# A nanobody at the strand edge of a DUF1344 domain

A methionine near the end of the target chain offered a binder both a greasy side chain to lean against and a free backbone edge for hydrogen bonding. It belonged to a DUF1344 domain-containing protein from Pseudaminobacter manganicus, and the binder was a nanobody. All structures and effects on binding described here came from a prediction model's assessment of the interface, not from experiment.

Target sequence: MVMSIPVSADTAEGTIRQIDLEALTMTLSDGRTYKLPGEINLDGLSVGMAVIVAYEEAGGENRITDMVFLDD

Starting nanobody, numbered sequentially along the chain: QVQLQESGGGLVQAGGSLRLSCAASGNIIYIYDWGWYRQAPGKEREFVAGIVGSVTDYADSVKGRFTISRDNAKNTVYLQMNSLKPEDTAVYYCAAYLPVFNADYWGQGTQVTVSS

Predicted starting complex, target first:
């Protein structure tokens, strides 16, 4: 891969239950809390939204690397 | 499914500037890993610039002249190309890596031609 970052990522699917703007985290319906990237556009996120995230576990955090919404 | 579309290429005189754009379409909220690559006729495709989160990286041949940036509200990455040289003539490709799909995505390319 010509991109510079090797990614060992897991995925999770769920609905957003909570967004914590101070901690920059979100909680999905799977009961897990995920760290949002600092540069994310928060205007596109809302509680109740169905998403799939890819993340890596680092330093006790589940850090999101990409996110898509589920439609139809 | 994700599609990438480049724009902003064209013909420019040496010393000039161009700004390339690459818009992602599909059900995307956030893409962490974007890149720009280029390919001149008869040459291998080469890395130009990348942005991973907030961290940027550049090929030595373009450092100080090119700047990669993103607009996450538009799911768009940019390449600002200044002080262009004839050697920068190539088809420029946008790329993104999405671990959620375990896949790389590429645009169709946009031609940049720098005349002396």

That methionine, Met67, lay in a target strand running through Thr65, Asp66, Val68 and Phe69. The nanobody's CDR1 loop lined up along it, with Asn27, Ile29, Tyr30 and Tyr32 making backbone hydrogen bonds, while CDR3 covered the neighbouring sheet surface. Each design was built from the best design so far and compared with it. All swaps were in the binder.

## CDR3 beside the target's Asp66

With P99T in CDR3, predicted affinity rose. Pro99 had only rested against the target's Asp66, whereas Thr99 hydrogen-bonded to it through both backbone and side chain and also touched the target's Ala54. Proline has no backbone NH to donate, while threonine offers both an NH and a hydroxyl, which probably suited the carboxylate. The binder's Tyr30 lost its hold on the target's Glu39, but the swap was carried forward.

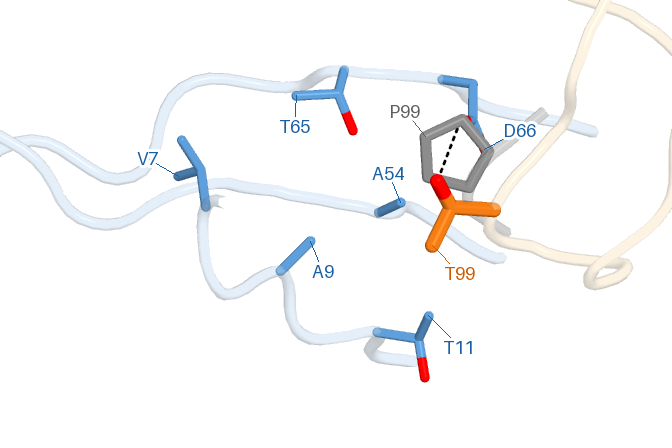
P99T near the target's Ala54 and Asp66, with the old side chain in gray, the new one in orange and target residues in blue. Only one of the repeated predictions is pictured each time, with dashes for its possible hydrogen bonds; the discussion ignores those that don't recur across predictions.

Next door, V100L gave a poorer predicted binder. Val100 had sat against the target's Ile52, Val53, Ala54, Asp66 and Val68, with its backbone bonded to Asp66. Leucine reached further, to the target's Thr11 and Met67, but that hydrogen bond disappeared. The longer side chain may have shifted the loop, trading a directional bond for extra surface contact.

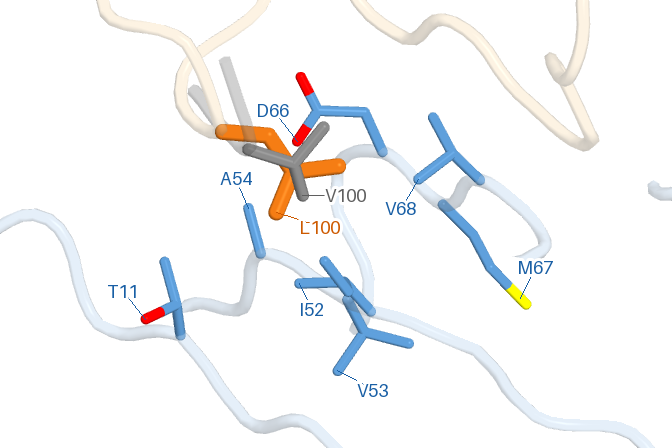
V100L among the target's Thr11, Ile52, Ala54, Asp66 and Val68.

## The paired strand and its flanks

The design combining I29N, Y30H and Y32P in CDR1 was predicted to bind far worse. The model could not place it reliably, so no new contacts could be read. Ile29 had filled a hydrophobic patch around the target's Leu45 and Met67, and Tyr30 had covered its Pro37 and Ile40. Asparagine is polar, histidine is smaller than tyrosine, and proline might disrupt the backbone pairing with the target's Thr65. Any of these could have contributed.

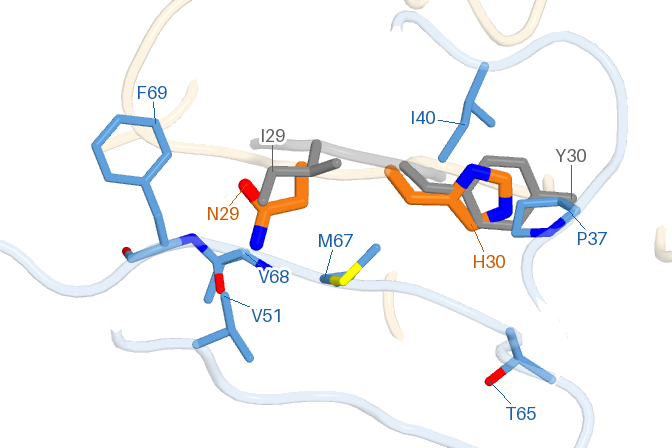
I29N and Y30H laid onto the earlier pose, near the target's Pro37, Ile40, Met67 and Phe69.

G50S in CDR2, with T99E and V100R in CDR3, made predicted affinity fall sharply, and the binding arrangement became uncertain. Gly50 had no regular target contact. In the earlier geometry, Glu99 would bring a negative charge up to the target's Asp66, and Arg100 a long, charged chain onto the patch around its Ile52. Both seemed poor matches, though neither was tested alone.

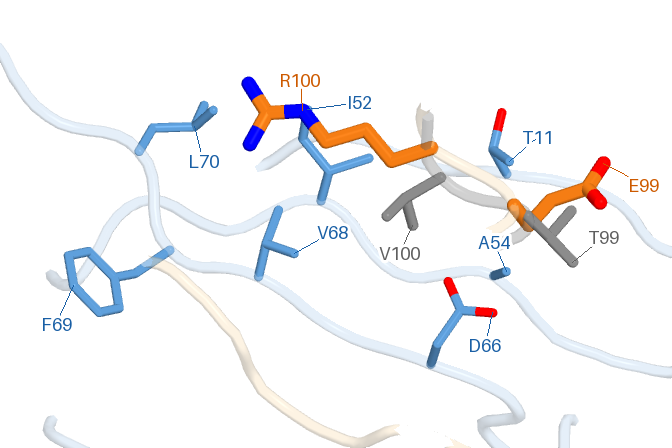
T99E and V100R laid onto the earlier pose, near the target's Ile52, Ala54 and Asp66.

D33N in CDR1, together with L98K and F101V in CDR3, produced a much poorer predicted binder with no dependable pose. Asp33 had only grazed the target's Met1, and Leu98 its Asp66 and Val68, while Phe101 lay against Val68. Shrinking the ring and charging the leucine position may have weakened this hydrophobic cover, but the effects could not be separated.

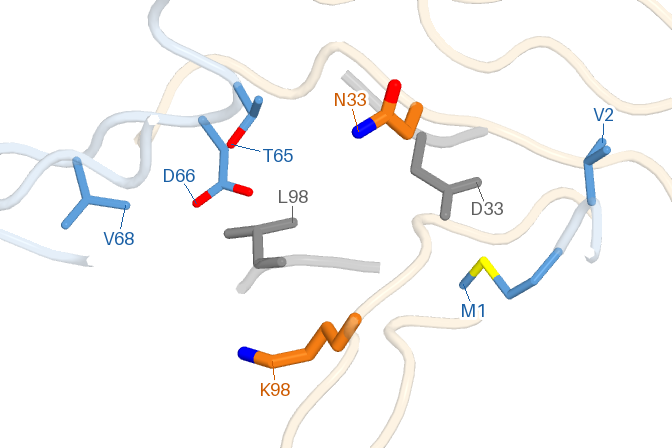
D33N and L98K laid onto the earlier pose, near the target's Met1, Asp66 and Val68.

With I29F alone, predicted affinity dropped steeply. Ile29 had touched the target's Leu45, Met67, Val68 and Phe69. Phenylalanine kept Leu45 and the backbone bond to Met67, but turned toward Ile40 and Gly44, leaving Val68 and Phe69 behind. Since both side chains are hydrophobic, shape was the likely issue: a flat ring seemed unable to fill the space as the branched isoleucine had.

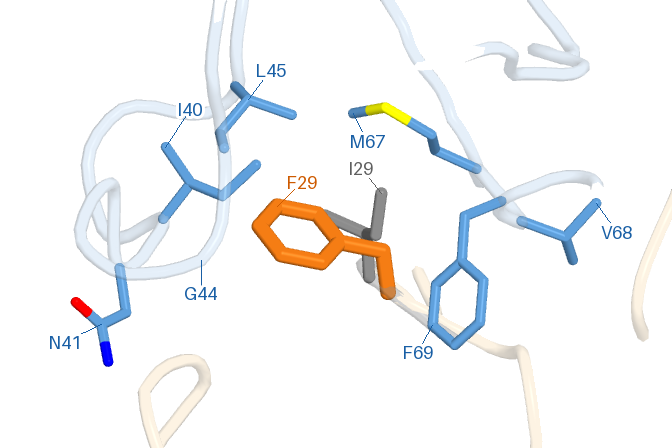
I29F among the target's Ile40, Gly44, Leu45, Met67 and Phe69.

The single swap L98D was predicted to bind much worse, and its position on the target was left unresolved. Leu98 had made only glancing contact with the target's Asp66 and Val68. A carboxylate there might be repelled by the first and poorly solvated beside the second, or the leucine might have supported the loop's shape. Light contact did not make the position free to vary.

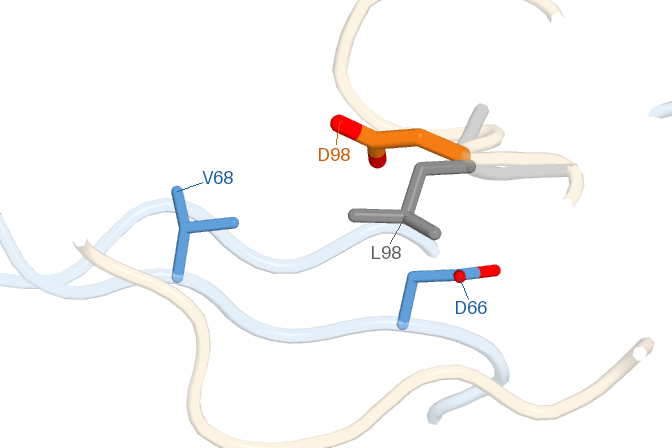
L98D near the target's Asp66 and Val68.

## The base of CDR3

A95Y left predicted affinity about the same. Neither alanine nor the much larger tyrosine made lasting contact with the target, so the added ring apparently found room without contributing. The swap was not kept.

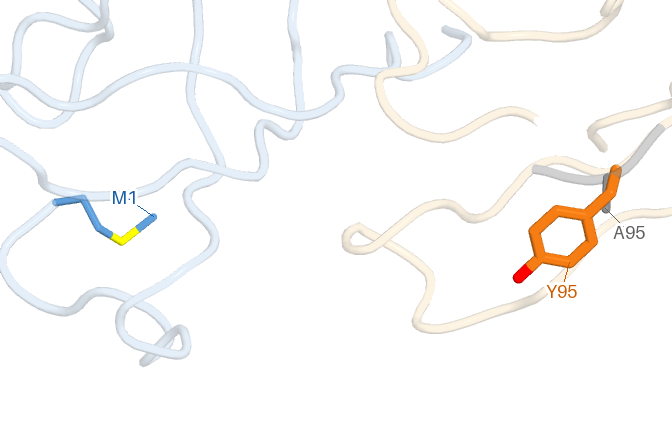
A95Y with the target's Met1.

Y97F likewise made no real difference to predicted binding. By this stage Tyr97 only brushed the target's Asp66, and phenylalanine did the same, suggesting that the hydroxyl had added little. Tyrosine stayed.

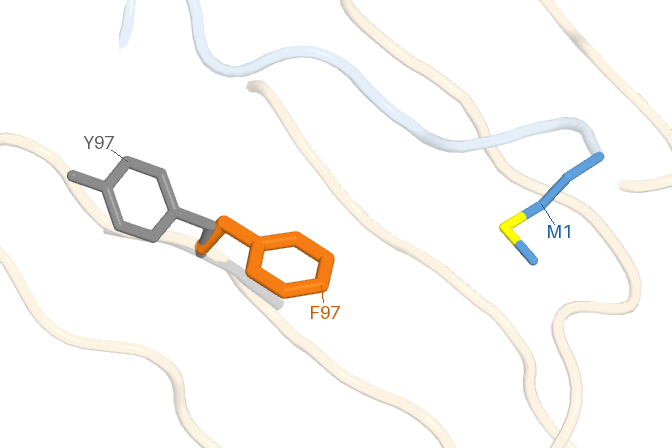
Y97F with the target's Met1.

## CDR1 along the target's Thr65 and Met67

The design carrying I28W, I29V and I31W was a far poorer predicted binder, and the model settled on no clear complex. Ile28 and Ile31 had skimmed the target strand, on either side of the closely engaged Ile29 and Tyr30. Bulky tryptophans might have distorted the loop, and valine would fill less of the patch beside the target's Leu45. The responsibility could not be assigned to one swap.

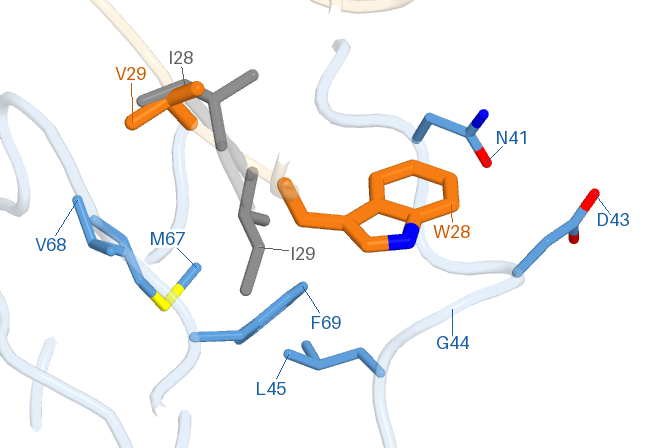
I28W and I29V near the target's Leu45, Met67, Val68 and Phe69.

With Y30Q, Y32K and D33S, predicted affinity again fell a long way, and no trustworthy pose emerged. The design gave up the Tyr30 ring over the target's Pro37 and Ile40, the Tyr32 ring against its Thr65, and Asp33's faint contact with its Met1. Flexible polar side chains may have covered this surface poorly, although the combined result said little about any one position.

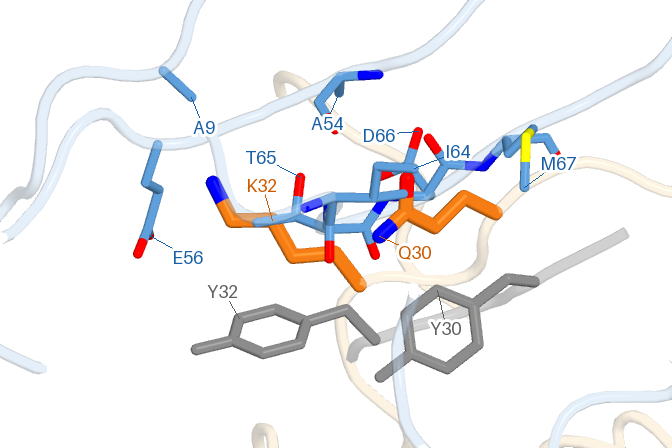
Y30Q and Y32K laid onto the earlier pose, near the target's Glu56, Thr65 and Met67.

The design with Y32R on its own was predicted to bind far better. Arginine preserved the backbone bond and contact that tyrosine had made with the target's Thr65, and added a salt bridge to its Glu56. The binder's Tyr30 also regained its hydrogen bond to the target's Glu39, while Val100 slipped off the target's Val68. The gain plausibly came from reaching an unused acidic group without disturbing the strand pairing. It also suggested that losing the ring at position 32 did not in itself explain the preceding result. This became the best design so far.

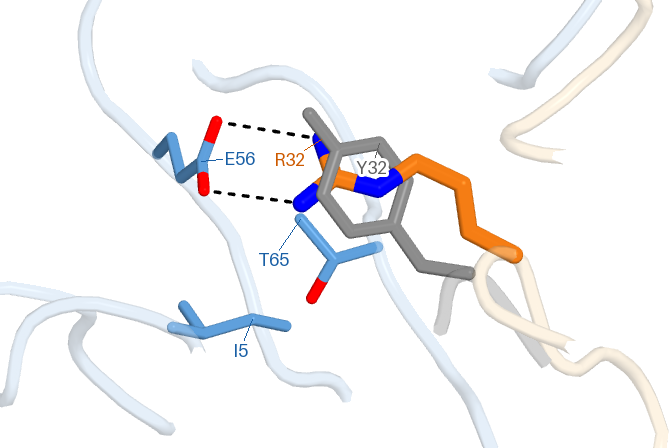
Y32R with the target's Ile5, Glu56 and Thr65.

## CDR2 and the target's amino terminus

After V52R in CDR2, predicted affinity was essentially unchanged. Val52 had lightly touched the target's Met1, and arginine found no steady partner. A positive charge with no acid to pair with seemed to offer little, and the swap was dropped.

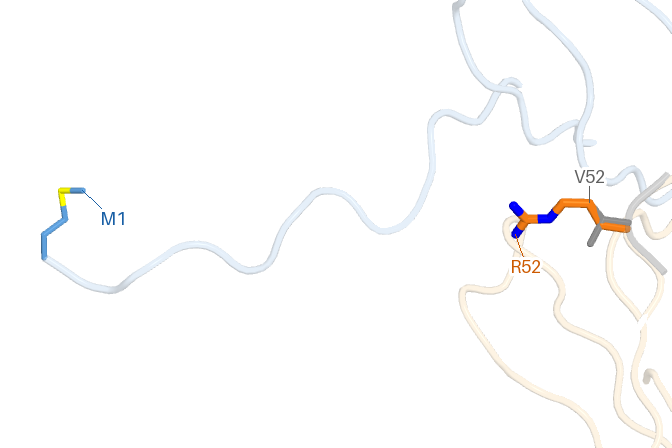
V52R with the target's Met1.

At the adjacent position, G53L gave a much poorer predicted binder. Gly53 had just brushed the target's Glu39, and leucine made no regular target contact. The contacts did not explain so large a loss. Glycine may have allowed a backbone turn or a close approach that leucine could not.

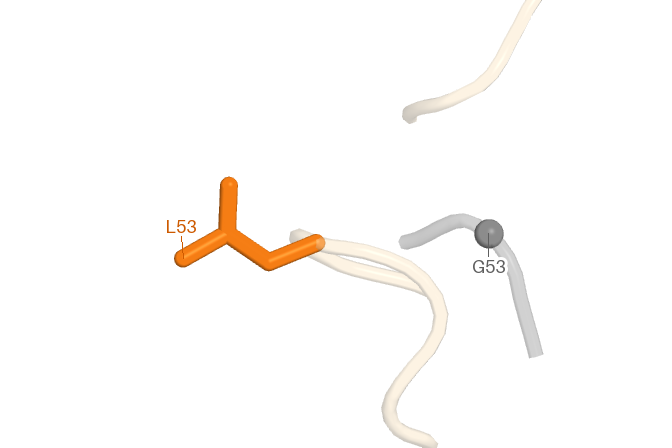
G53L, with the old binder laid onto the new pose and no target residue close enough to draw.

I51R in CDR2, with Y97R and A103R in CDR3, was predicted to bind better, and all three swaps were carried forward. Positions 51 and 103 stayed clear of the target before and after. Tyr97 had grazed the target's Met3 and Ile5, and arginine extended this light contact to Ser4 and Asp66. The binder's Val100 returned to the target's Val68, while Leu98 drew away from Asp66. No new salt bridge appeared. Extra positive charge may have complemented this acidic target, but no single swap could be credited.

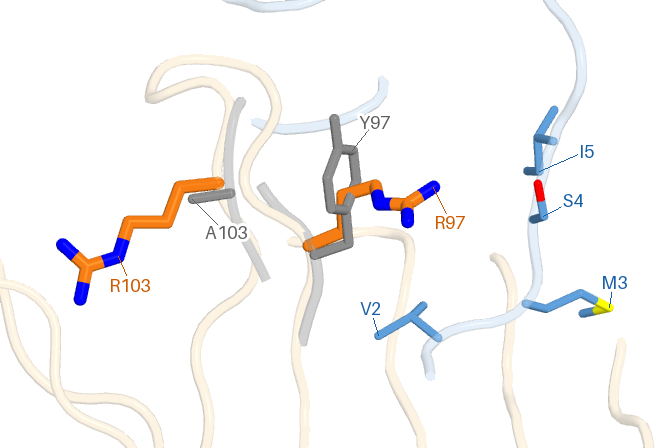
Y97R and A103R near the target's Val2, Met3, Ser4 and Ile5.

With R97H, the design was predicted to bind about as well as before. Histidine lost arginine's slight contacts with the target's amino terminus and only skimmed Asp66. Arginine therefore seemed dispensable here, consistent with the earlier tolerance of phenylalanine, though it remained in the best design so far.

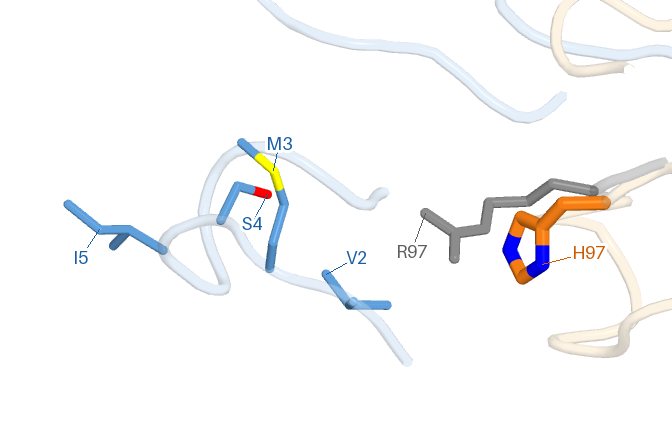
R97H near the target's Val2, Met3, Ser4 and Ile5.

## The surface around the target's Met67 and Val68

Combining I29D, D33Y and F101Y sent predicted affinity far down and left the placement in doubt. Asp33 had no steady contact by then, and tyrosine would retain the ring that Phe101 held against the target's Val68. The likeliest mismatch was Asp29, a charge where isoleucine had nestled among the target's Leu45, Met67 and Phe69, but this swap was not isolated.

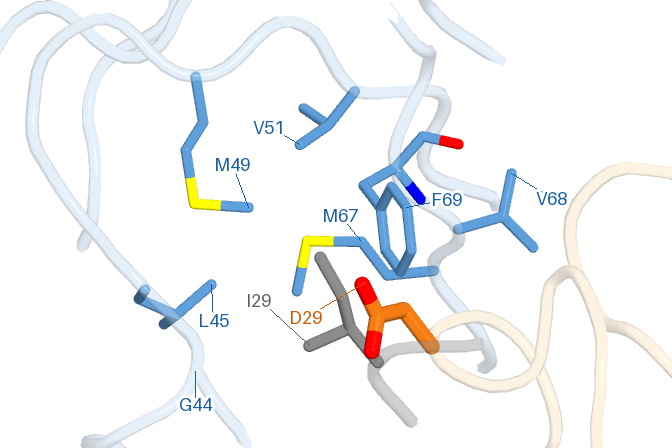
I29D laid onto the earlier pose, near the target's Leu45, Met49, Met67 and Phe69.

The design with Y30R and G35Q in CDR1 and F101E in CDR3 was predicted to bind much worse, also without a reliable pose. Tyr30 had both covered the target's Pro37 and Ile40 and hydrogen-bonded to its Glu39, a dual role that arginine might not reproduce. Glu101 would put a charge beside the target's Val68, and glutamine might crowd the binder where Gly35 had sat away from the target. Their separate contributions remained unknown.

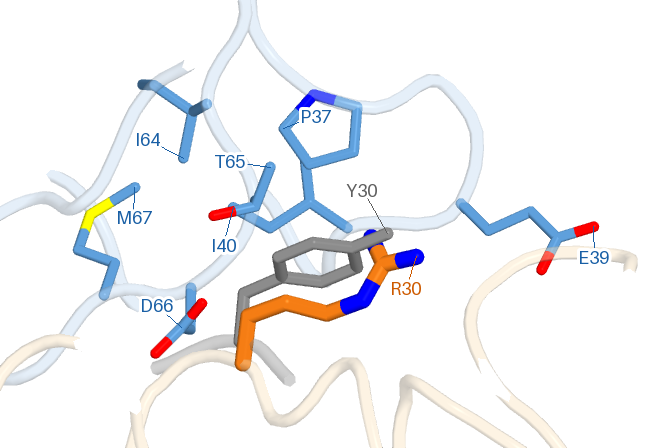
Y30R near the target's Pro37, Glu39, Ile40 and Thr65.

## What the site favored

The best design overall carried Y32R, I51R, Y97R, P99T and A103R. It was predicted to bind far better than the starting nanobody, and its interface was modelled with confidence.

Final sequence: QVQLQESGGGLVQAGGSLRLSCAASGNIIYIRDWGWYRQAPGKEREFVAGRVGSVTDYADSVKGRFTISRDNAKNTVYLQMNSLKPEDTAVYYCAARLTVFNRDYWGQGTQVTVSS

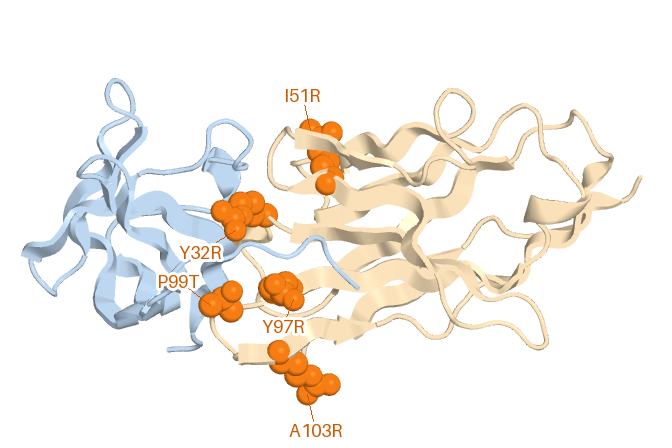
The final complex, with the target in pale blue, the binder in pale orange and side chains that differ from the start as orange spheres.

The predictions favored a CDR1 backbone paired with the target's Thr65, Met67 and Phe69, through binder positions 27, 29, 30 and 32. Along it, they favored a branched hydrophobe, isoleucine, at 29, a tyrosine at 30 able to cover the target's Pro37 and Ile40 while bonding to Glu39, and an arginine at 32 long enough to reach the target's Glu56.

In CDR3, they favored a small hydrogen-bond donor, threonine, at 99 facing the target's Asp66, and a compact valine at 100 that kept its backbone bond to the same residue. Phe101 stayed against the target's Val68, though it was never varied alone. Binder positions 52, 95 and 97 tolerated the changes tried, and added positive charge at the margins may have helped.

The predictions argued against an aromatic ring at 29, a longer side chain at 100, an acid at 98 and bulk in place of Gly53. Designs that put polar or charged groups on the hydrophobic contacts also fared badly, though always with other swaps present. Overall, the modelled site preferred close-fitting hydrophobic side chains and an intact strand pairing, with donors and positive charge placed within reach of its acids.